User: Here is a binding site with a mixed chemical character. Its helices crowd arginines (R118, R126, R129, R176, R188) around greasy patches at Y117, I121 and V191, with acids E114 and E192 nearby and R19 and D196 on loops. A binder has to satisfy all that charge without giving up nonpolar contact. The target is the bifunctional RNase H/acid phosphatase of Corynebacterium choanae, and the starting binder is an 86-residue, three-helix minibinder.
Target sequence: MGSRIIFLRHGQTAANIKRELDSRPPGSPLTAHGQQQATAAGEALARHLQVTEGQLGRLGKIVHSTATRARQTANLAAESLANSVGLSVIPTPPEEIAGIHEFSAGIYEDSTTEEAYRAYIGAFQRIMRGDDSAGVPGGETGAEFLDRYLPALETQFDTLEPDQDLVVVSHGAAIRMITARATGTEPRHMVENYLDNCDISIVEPEGRPFGQWNLRYWVSDELLTQPWIKQR
Starting binder sequence: ILEFLFRYGDVFSDAGPSLADQLLDAVVFYEDDDDDDIDIVDRLIRRLIRAVERAEENGDDERAERLRKVIRKLEELRREIREERE

Here is the predicted structure of the unmutated complex.
Amino acid sequence: MGSRIIFLRHGQTAANIKRELDSRPPGSPLTAHGQQQATAAGEALARHLQVTEGQLGRLGKIVHSTATRARQTANLAAESLANSVGLSVIPTPPEEIAGIHEFSAGIYEDSTTEEAYRAYIGAFQRIMRGDDSAGVPGGETGAEFLDRYLPALETQFDTLEPDQDLVVVSHGAAIRMITARATGTEPRHMVENYLDNCDISIVEPEGRPFGQWNLRYWVSDELLTQPWIKQR
Amino acid sequence: ILEFLFRYGDVFSDAGPSLADQLLDAVVFYEDDDDDDIDIVDRLIRRLIRAVERAEENGDDERAERLRKVIRKLEELRREIREERE
């Protein structure tokens, strides 16, 4: 019943293939496969936004992080979305904003090691559980992450007309962290239903405090019947 | 368990580009919950069995066989863990 936030994880990059922790903007660009994922994501967005020929549906705004991979994903998805309405471009092109980049990998930036992955994954999963002091050395804490990410979202969300949606092209750890914290969803559900490149999460604030937003969509239509996904 | 996933990363990546990432995410979560290593491996195997079933339903027999190879590697890991306890 109200405006939503639609998170889209960027498409595949070479860093994803190599399992390098690539958190600092601008970062790695999309692979050819990542570009195909981004185009397909635009078709999925059209469905969630209820876009039809000549009508943009629920689309309010598309924003992306300062990372190259997020910009590429946003632009390709927007091009695909425009095609769904019979346009060459959507009227309001994707906008780059600060604050929605990936959770910092700190001293483990560009690392491929077991130690780095255990530390990085462990940190963001603890933040998903509510431990705002967690983080990796040289990086940011959960509290610092929230202090940059949430205001960036709220600033954009507050510009929407009623019942319009904000599309946010962002990153794997960041989307899982913000979604879990915004909705109170048990992190186990997100761990067991992995948010892959170009997968989508949808949250619905409905004027509720942060932590009490509704989780409306996570990853796939198959999950819509799950009790941790809020039905209308 | 993470060392095993890194050691056999090519096998996992061959079955799916993000499969290693999915399993890493799950292993770190379950280890932080202090779950027993055998139980963790059993959960991964069950998740992959469901993935094999989905691949078969979609007619993707090559993917199903690649996933079965991953399952066999995890069964090997389970055996190694049991032997270390004995």
How does the binder meet the site?

Expert: Mostly through helix 2, whose acids face the target's arginines while V28 and F29 cover I121 and V191. Helix 1 lies by E114, Y117 and R19, and helix 3 reaches V191 and E192 through R47. All of this, structures and outcomes alike, comes from a prediction model; no assay has measured any of it.

User: Take P17N, Q22F, D25F and V28L together. What happens?

Expert: P17, in the loop before helix 2, only grazes the target's Q12. On helix 2, Q22 rests on Y194 and V28 on I121. D25 does more: its backbone and side chain both H-bond to Q125, and it forms a salt bridge with R176. The design is expected to be a much weaker binder, so the baseline stays. F25 now lies against I121, F124 and R176, without the salt bridge or either H-bond. L28 and F22 gain nonpolar contact, which doesn't rescue the design. Perhaps losing a charge beside R176 hurts, though four mutations changed at once.

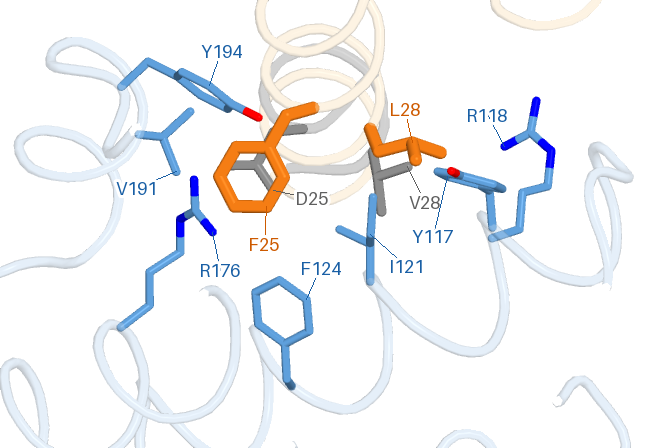
Close-up of D25F and V28L, old side chains gray and new ones orange, near the target's I121, R176 and Y194 in blue. Only one of the repeated predictions is pictured each time, with dashes for its possible hydrogen bonds; only those that persist from model to model count as bonds in the text.

User: From the same baseline, what about E3K, S13W, A20Y and Y30N?

Expert: E3 hardly meets the target's E114. S13 H-bonds to R19, A20 touches R19 from helix 2, and Y30 H-bonds to E192. This design is predicted to destabilize the complex, and none of it is kept. K3 settles on E114, while W13 and Y20 both crowd R19. N30 turns to R188 instead, and its shorter side chain may explain the lost E192 contact, a plausible part of the cost.

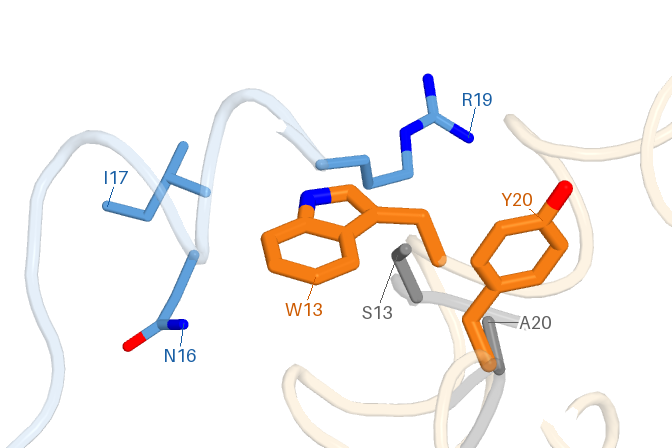
Close-up of S13W and A20Y beside the target's N16, I17 and R19.

User: Now L2F, F6M, D25E and F29Y?

Expert: Near the start of helix 1, L2 covers the target's E114 and R118, and F6 covers T113, E114 and Y117. F29 sits mid-helix 2 among Q125, R129, P187, R188 and V191, and D25 is as before. The predicted effect is neutral, so the baseline is unchanged. F2 adds Y117, while M6 keeps only E114. E25 retains the R176 salt bridge and the backbone H-bond to Q125, as expected when one acid replaces another. Y29 keeps F29's contacts and adds an H-bond to the backbone of R188.

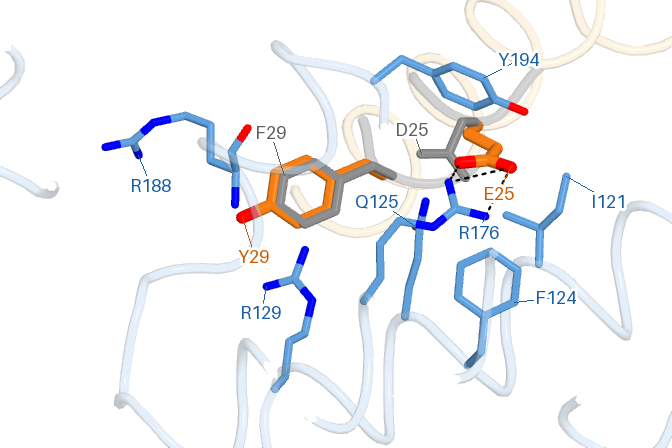
Close-up of F29Y and D25E among the target's Q125, R176 and R188.

User: And L2F with D25S, A26E and R43Y?

Expert: A26 is only loosely near the target's V191, and R43, on helix 3, sits close to the like-charged R188. Little changes here: the design is predicted to bind about as well as the baseline, which stays. S25 loses the R176 salt bridge but keeps both H-bonds to Q125, so a polar residue may be enough at this position. E26 leans on V191. Y43 H-bonds to E192, while R47 drops its H-bond to the backbone of V191.

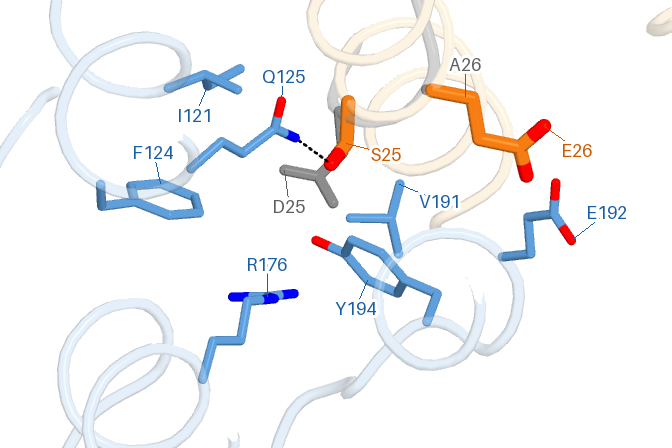
Close-up of D25S and A26E near the target's Q125, R176 and V191.

User: What do S13A, D21E, F29L and D32N do?

Expert: D21, on helix 2, skims the target's N16, R19 and Y194, and D32 makes a salt bridge with R126. S13 and F29 hold their usual contacts. No clear shift is predicted, and the baseline carries on. A13 loses the R19 H-bond, N32 loses the salt bridge, and L29 gives up only R129. E21 gains a salt bridge with R9, and the unchanged D35 gains one with R188. These new charge pairs may offset the losses.

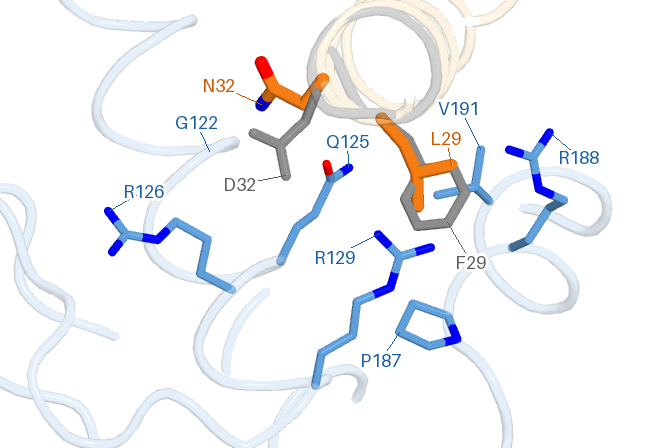
Close-up of F29L and D32N near the target's R126, R129 and V191.

User: Try just L2F and F29Y.

Expert: L2 lies on the target's E114 and R118, and F29 fills the pocket around P187 and V191. Again the predicted effect is close to nil, so neither mutation is carried forward. F2 reaches Y117, and Y29 adds its H-bond to the backbone of R188. Elsewhere A20 loses R19 and L24 loses Y117, which may cancel the gains.

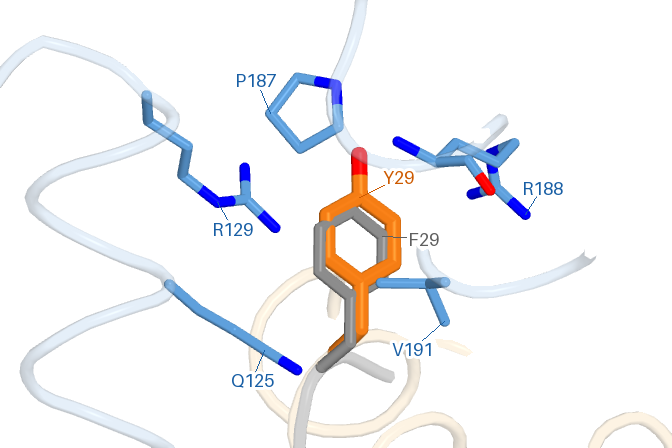
Close-up of F29Y among the target's R129, P187, R188 and V191.

User: What about S18I, Q22M, D25V and D32T?

Expert: S18, at the start of helix 2, H-bonds to the target's D196. Q22 rests on Y194, D25 holds Q125 and R176, and D32 pairs with R126. The predicted effect is negative, and the baseline remains. I18 touches Y194 and D196 without an H-bond, and M22 keeps Y194. V25 has only faint contacts, and T32 swaps R126 for Q125. Two acids beside arginines have become uncharged, which probably contributes, but the mutations aren't separated.

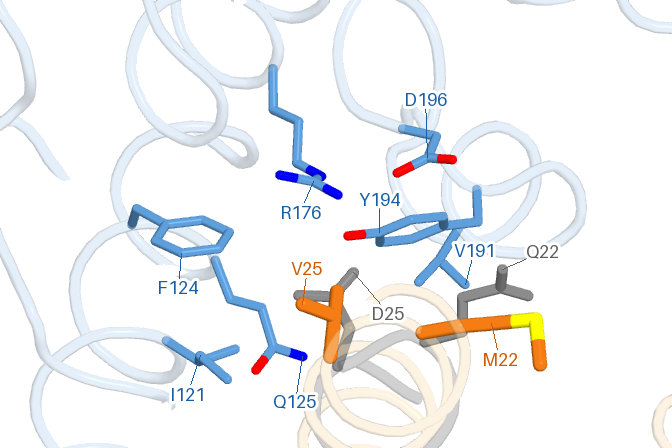
Close-up of D25V and Q22M near the target's Q125, R176 and Y194.

User: F6Y, A20I, D21L and V28Q?

Expert: F6 covers the target's T113, E114 and Y117, A20 touches R19, D21 skims R19 and Y194, and V28 sits on I121. This is expected to be a far weaker binder, and it is set aside. Y6 loses Y117, I20 stays on R19, L21 reaches R19 and Y117, and Q28 touches I121 and G122. A polar glutamine against nonpolar I121 is one possible cause, but the contacts don't settle it.

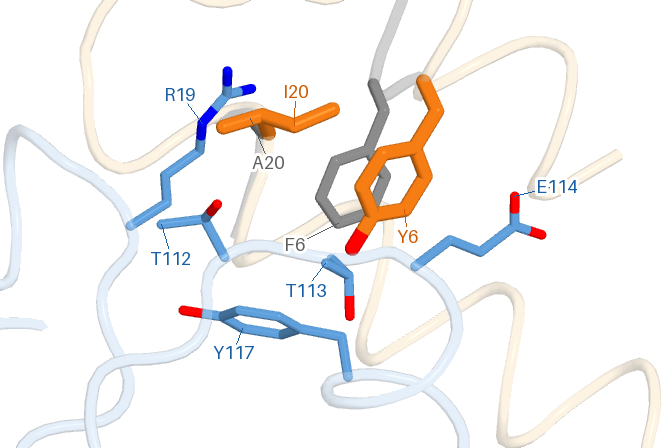
Close-up of F6Y and A20I near the target's R19, T113, E114 and Y117.

User: F6M, Y30R, E31K and D32N?

Expert: F6 keeps its helix 1 contacts. Along helix 2, Y30 H-bonds to the target's E192, E31 forms a salt bridge with R118, and D32 forms one with R126. The model predicts a large loss of binding, so the baseline holds. R30, K31 and N32 all end up without steady partners, while M6 touches T112 and Y117. F6M and D32N each appeared earlier in neutral designs, so suspicion falls on Y30R and E31K. A lysine facing R118 replaces attraction with repulsion.

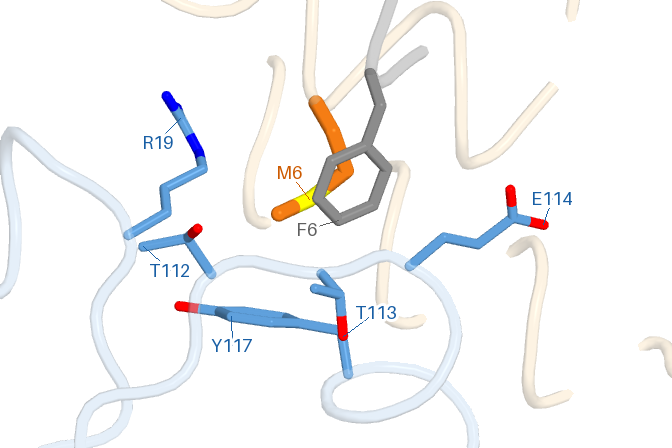
Close-up of F6M near the target's T112, T113, E114 and Y117.

User: G9E, D25E, D32E and R43Y?

Expert: G9, on helix 1, brushes the target's R19. D25 and D32 pair with R176 and R126, and R43 sits near R188. The design is predicted to be on a par with the baseline, which is kept. E9 still only brushes R19. E25 and E32 keep their salt bridges, as retained charge would suggest. Y43 gains E192, but R47 loses both E192 and the backbone of V191.

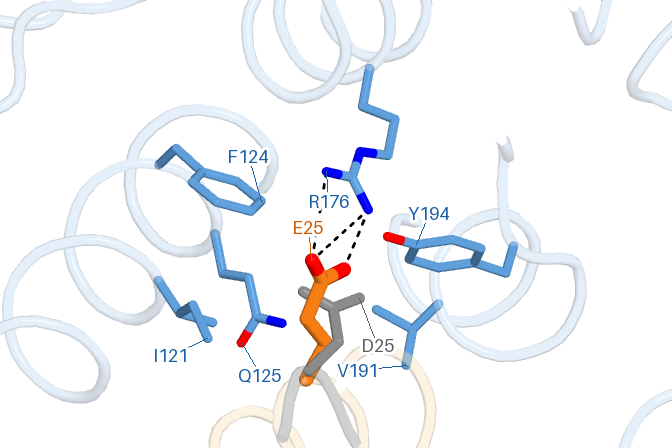
Close-up of D25E near the target's I121, Q125 and R176.

User: S18F, D21E, Y30H and E31K?

Expert: S18 H-bonds to the target's D196, D21 makes slight contacts, Y30 H-bonds to E192, and E31 pairs with R118. The complex is predicted to be strongly destabilized, and the baseline stands. F18 lies on D196 without the H-bond. E21 gains R9 but sits near like-charged D196. H30 has lost E192, and K31 finds no steady partner. Once more, a positive charge near R118 is a likely problem, though Y30 changed alongside it.

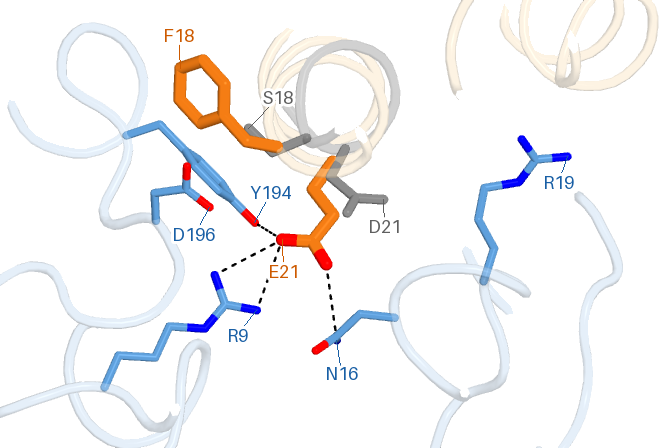
Close-up of D21E and S18F near the target's R9, Y194 and D196.

User: D10E, D21M, F29Y and E31Q?

Expert: D10, on helix 1, has no steady contact. D21 skims the target's R19 and Y194, F29 fills its pocket, and E31 pairs with R118. No real change is predicted, so nothing is adopted. E10 stays idle, M21 rests on R19 and Y117, and Y29 adds the backbone of R188. Q31 H-bonds to R118, so a neutral polar side chain may be tolerated where lysine is doubtful.

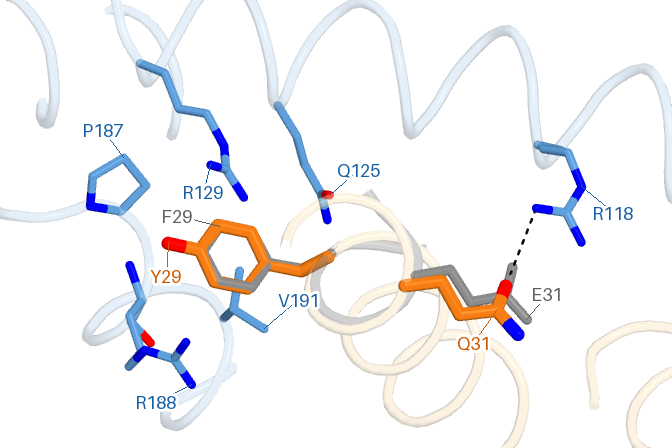
Close-up of F29Y and E31Q near the target's R118, R129 and R188.

User: Only G9N and D21V?

Expert: Both residues sit close to the target's R19 without firm contact. The predicted effect is flat, and the baseline continues. N9 H-bonds to R19 and V21 rests on it, but S13 loses its own H-bond there. One contact seems to have been traded for another.

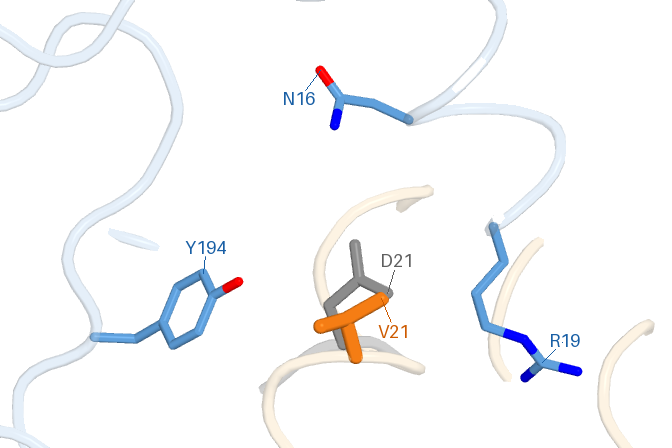
Close-up of D21V near the target's N16, R19 and Y194.

User: A20P, A26G, Y30L and R47E?

Expert: A20 touches the target's R19, and A26 is loosely near V191. Y30 H-bonds to E192, which R47 also contacts while H-bonding to the backbone of V191. This is expected to be a weaker binder, and the baseline is retained. P20 and G26 change few contacts, but L30 only skims R188 and E47 touches nothing steadily. E192 has lost both partners, and an acid at 47 would repel it, a likely part of the cost.

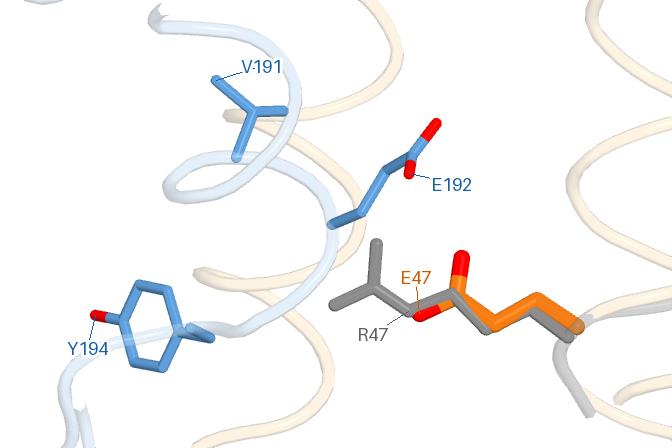
Close-up of R47E near the target's V191, E192 and Y194.

User: L24Y with D25E?

Expert: L24, on helix 2, rests on the target's Y117, and D25 holds Q125 and R176. The design is predicted to stabilize the complex, so both mutations enter the baseline. Y24 stays on Y117, now aromatic against aromatic, and E25 keeps its salt bridge and backbone H-bond. D10 also gains a salt bridge with R19. D25E was neutral in earlier company, which hints at L24Y, but neither was tried alone.

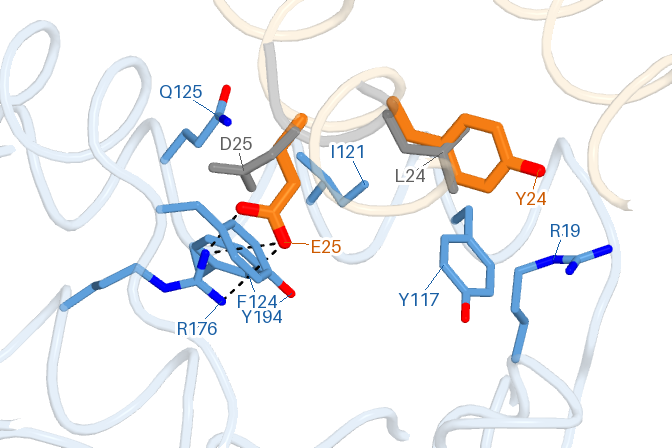
Close-up of D25E and L24Y near the target's Y117, Q125 and R176.

User: On that new baseline, L2F, F6M, D21M and D32E?

Expert: L2 covers the target's E114 and R118, F6 covers T113, E114 and Y117, D21 makes slight contacts, and D32 pairs with R126 and R129. It is expected to be a stronger binder still, and all four are carried forward. F2 adds Y117, M6 keeps all of F6's contacts, and M21 rests on R19 and Y117. E32 keeps R126 but not R129. More nonpolar surface around Y117 may help. Each mutation had appeared in a neutral design before, so the contacts can't say which matters.

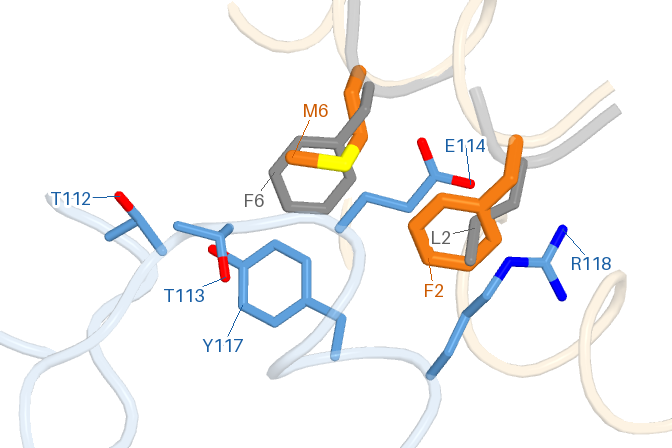
Close-up of F6M and L2F near the target's E114, Y117 and R118.

User: Which design is best overall, and how far is it from the start?

Expert: This last one, with L2F, F6M, D21M, L24Y, D25E and D32E. It is predicted to bind far better than the starting design.
Final binder sequence: IFEFLMRYGDVFSDAGPSLAMQLYEAVVFYEEDDDDDIDIVDRLIRRLIRAVERAEENGDDERAERLRKVIRKLEELRREIREERE

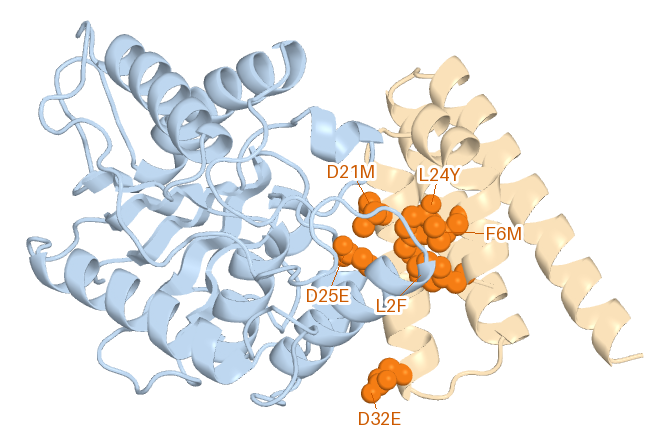
The whole final complex, target pale blue and binder pale orange, with the side chains that differ from the start as orange spheres.

User: So what does this target want from a binder?

Expert: The predictions favor a helix 2 that is acidic or polar toward the arginines and nonpolar between them. At 25, aspartate, glutamate and even serine hold up, all keeping the backbone H-bond to the target's Q125; phenylalanine and valine appear only in weaker designs. At 31, glutamate or glutamine suits R118, and lysine is best avoided. Position 32 is more forgiving: glutamate works, and asparagine is neutral in one design.

Y30 looks worth keeping for E192, since all four replacements lose that contact and sit in weaker designs, always with other mutations. R47 probably deserves the same care. V28 suits I121, and both its replacements fall in much weaker designs, again in company. Position 29 needs a large nonpolar or aromatic side chain; phenylalanine, tyrosine and leucine score alike.

Around Y117, the best design uses F2, M6, M21 and Y24, a mostly nonpolar, partly aromatic cluster. S18 is best left to H-bond with D196, as its bulky nonpolar replacements appear only in weaker designs. Above all, avoid adding positive charge beside the arginines, or trading the acid at 25 for a greasy side chain.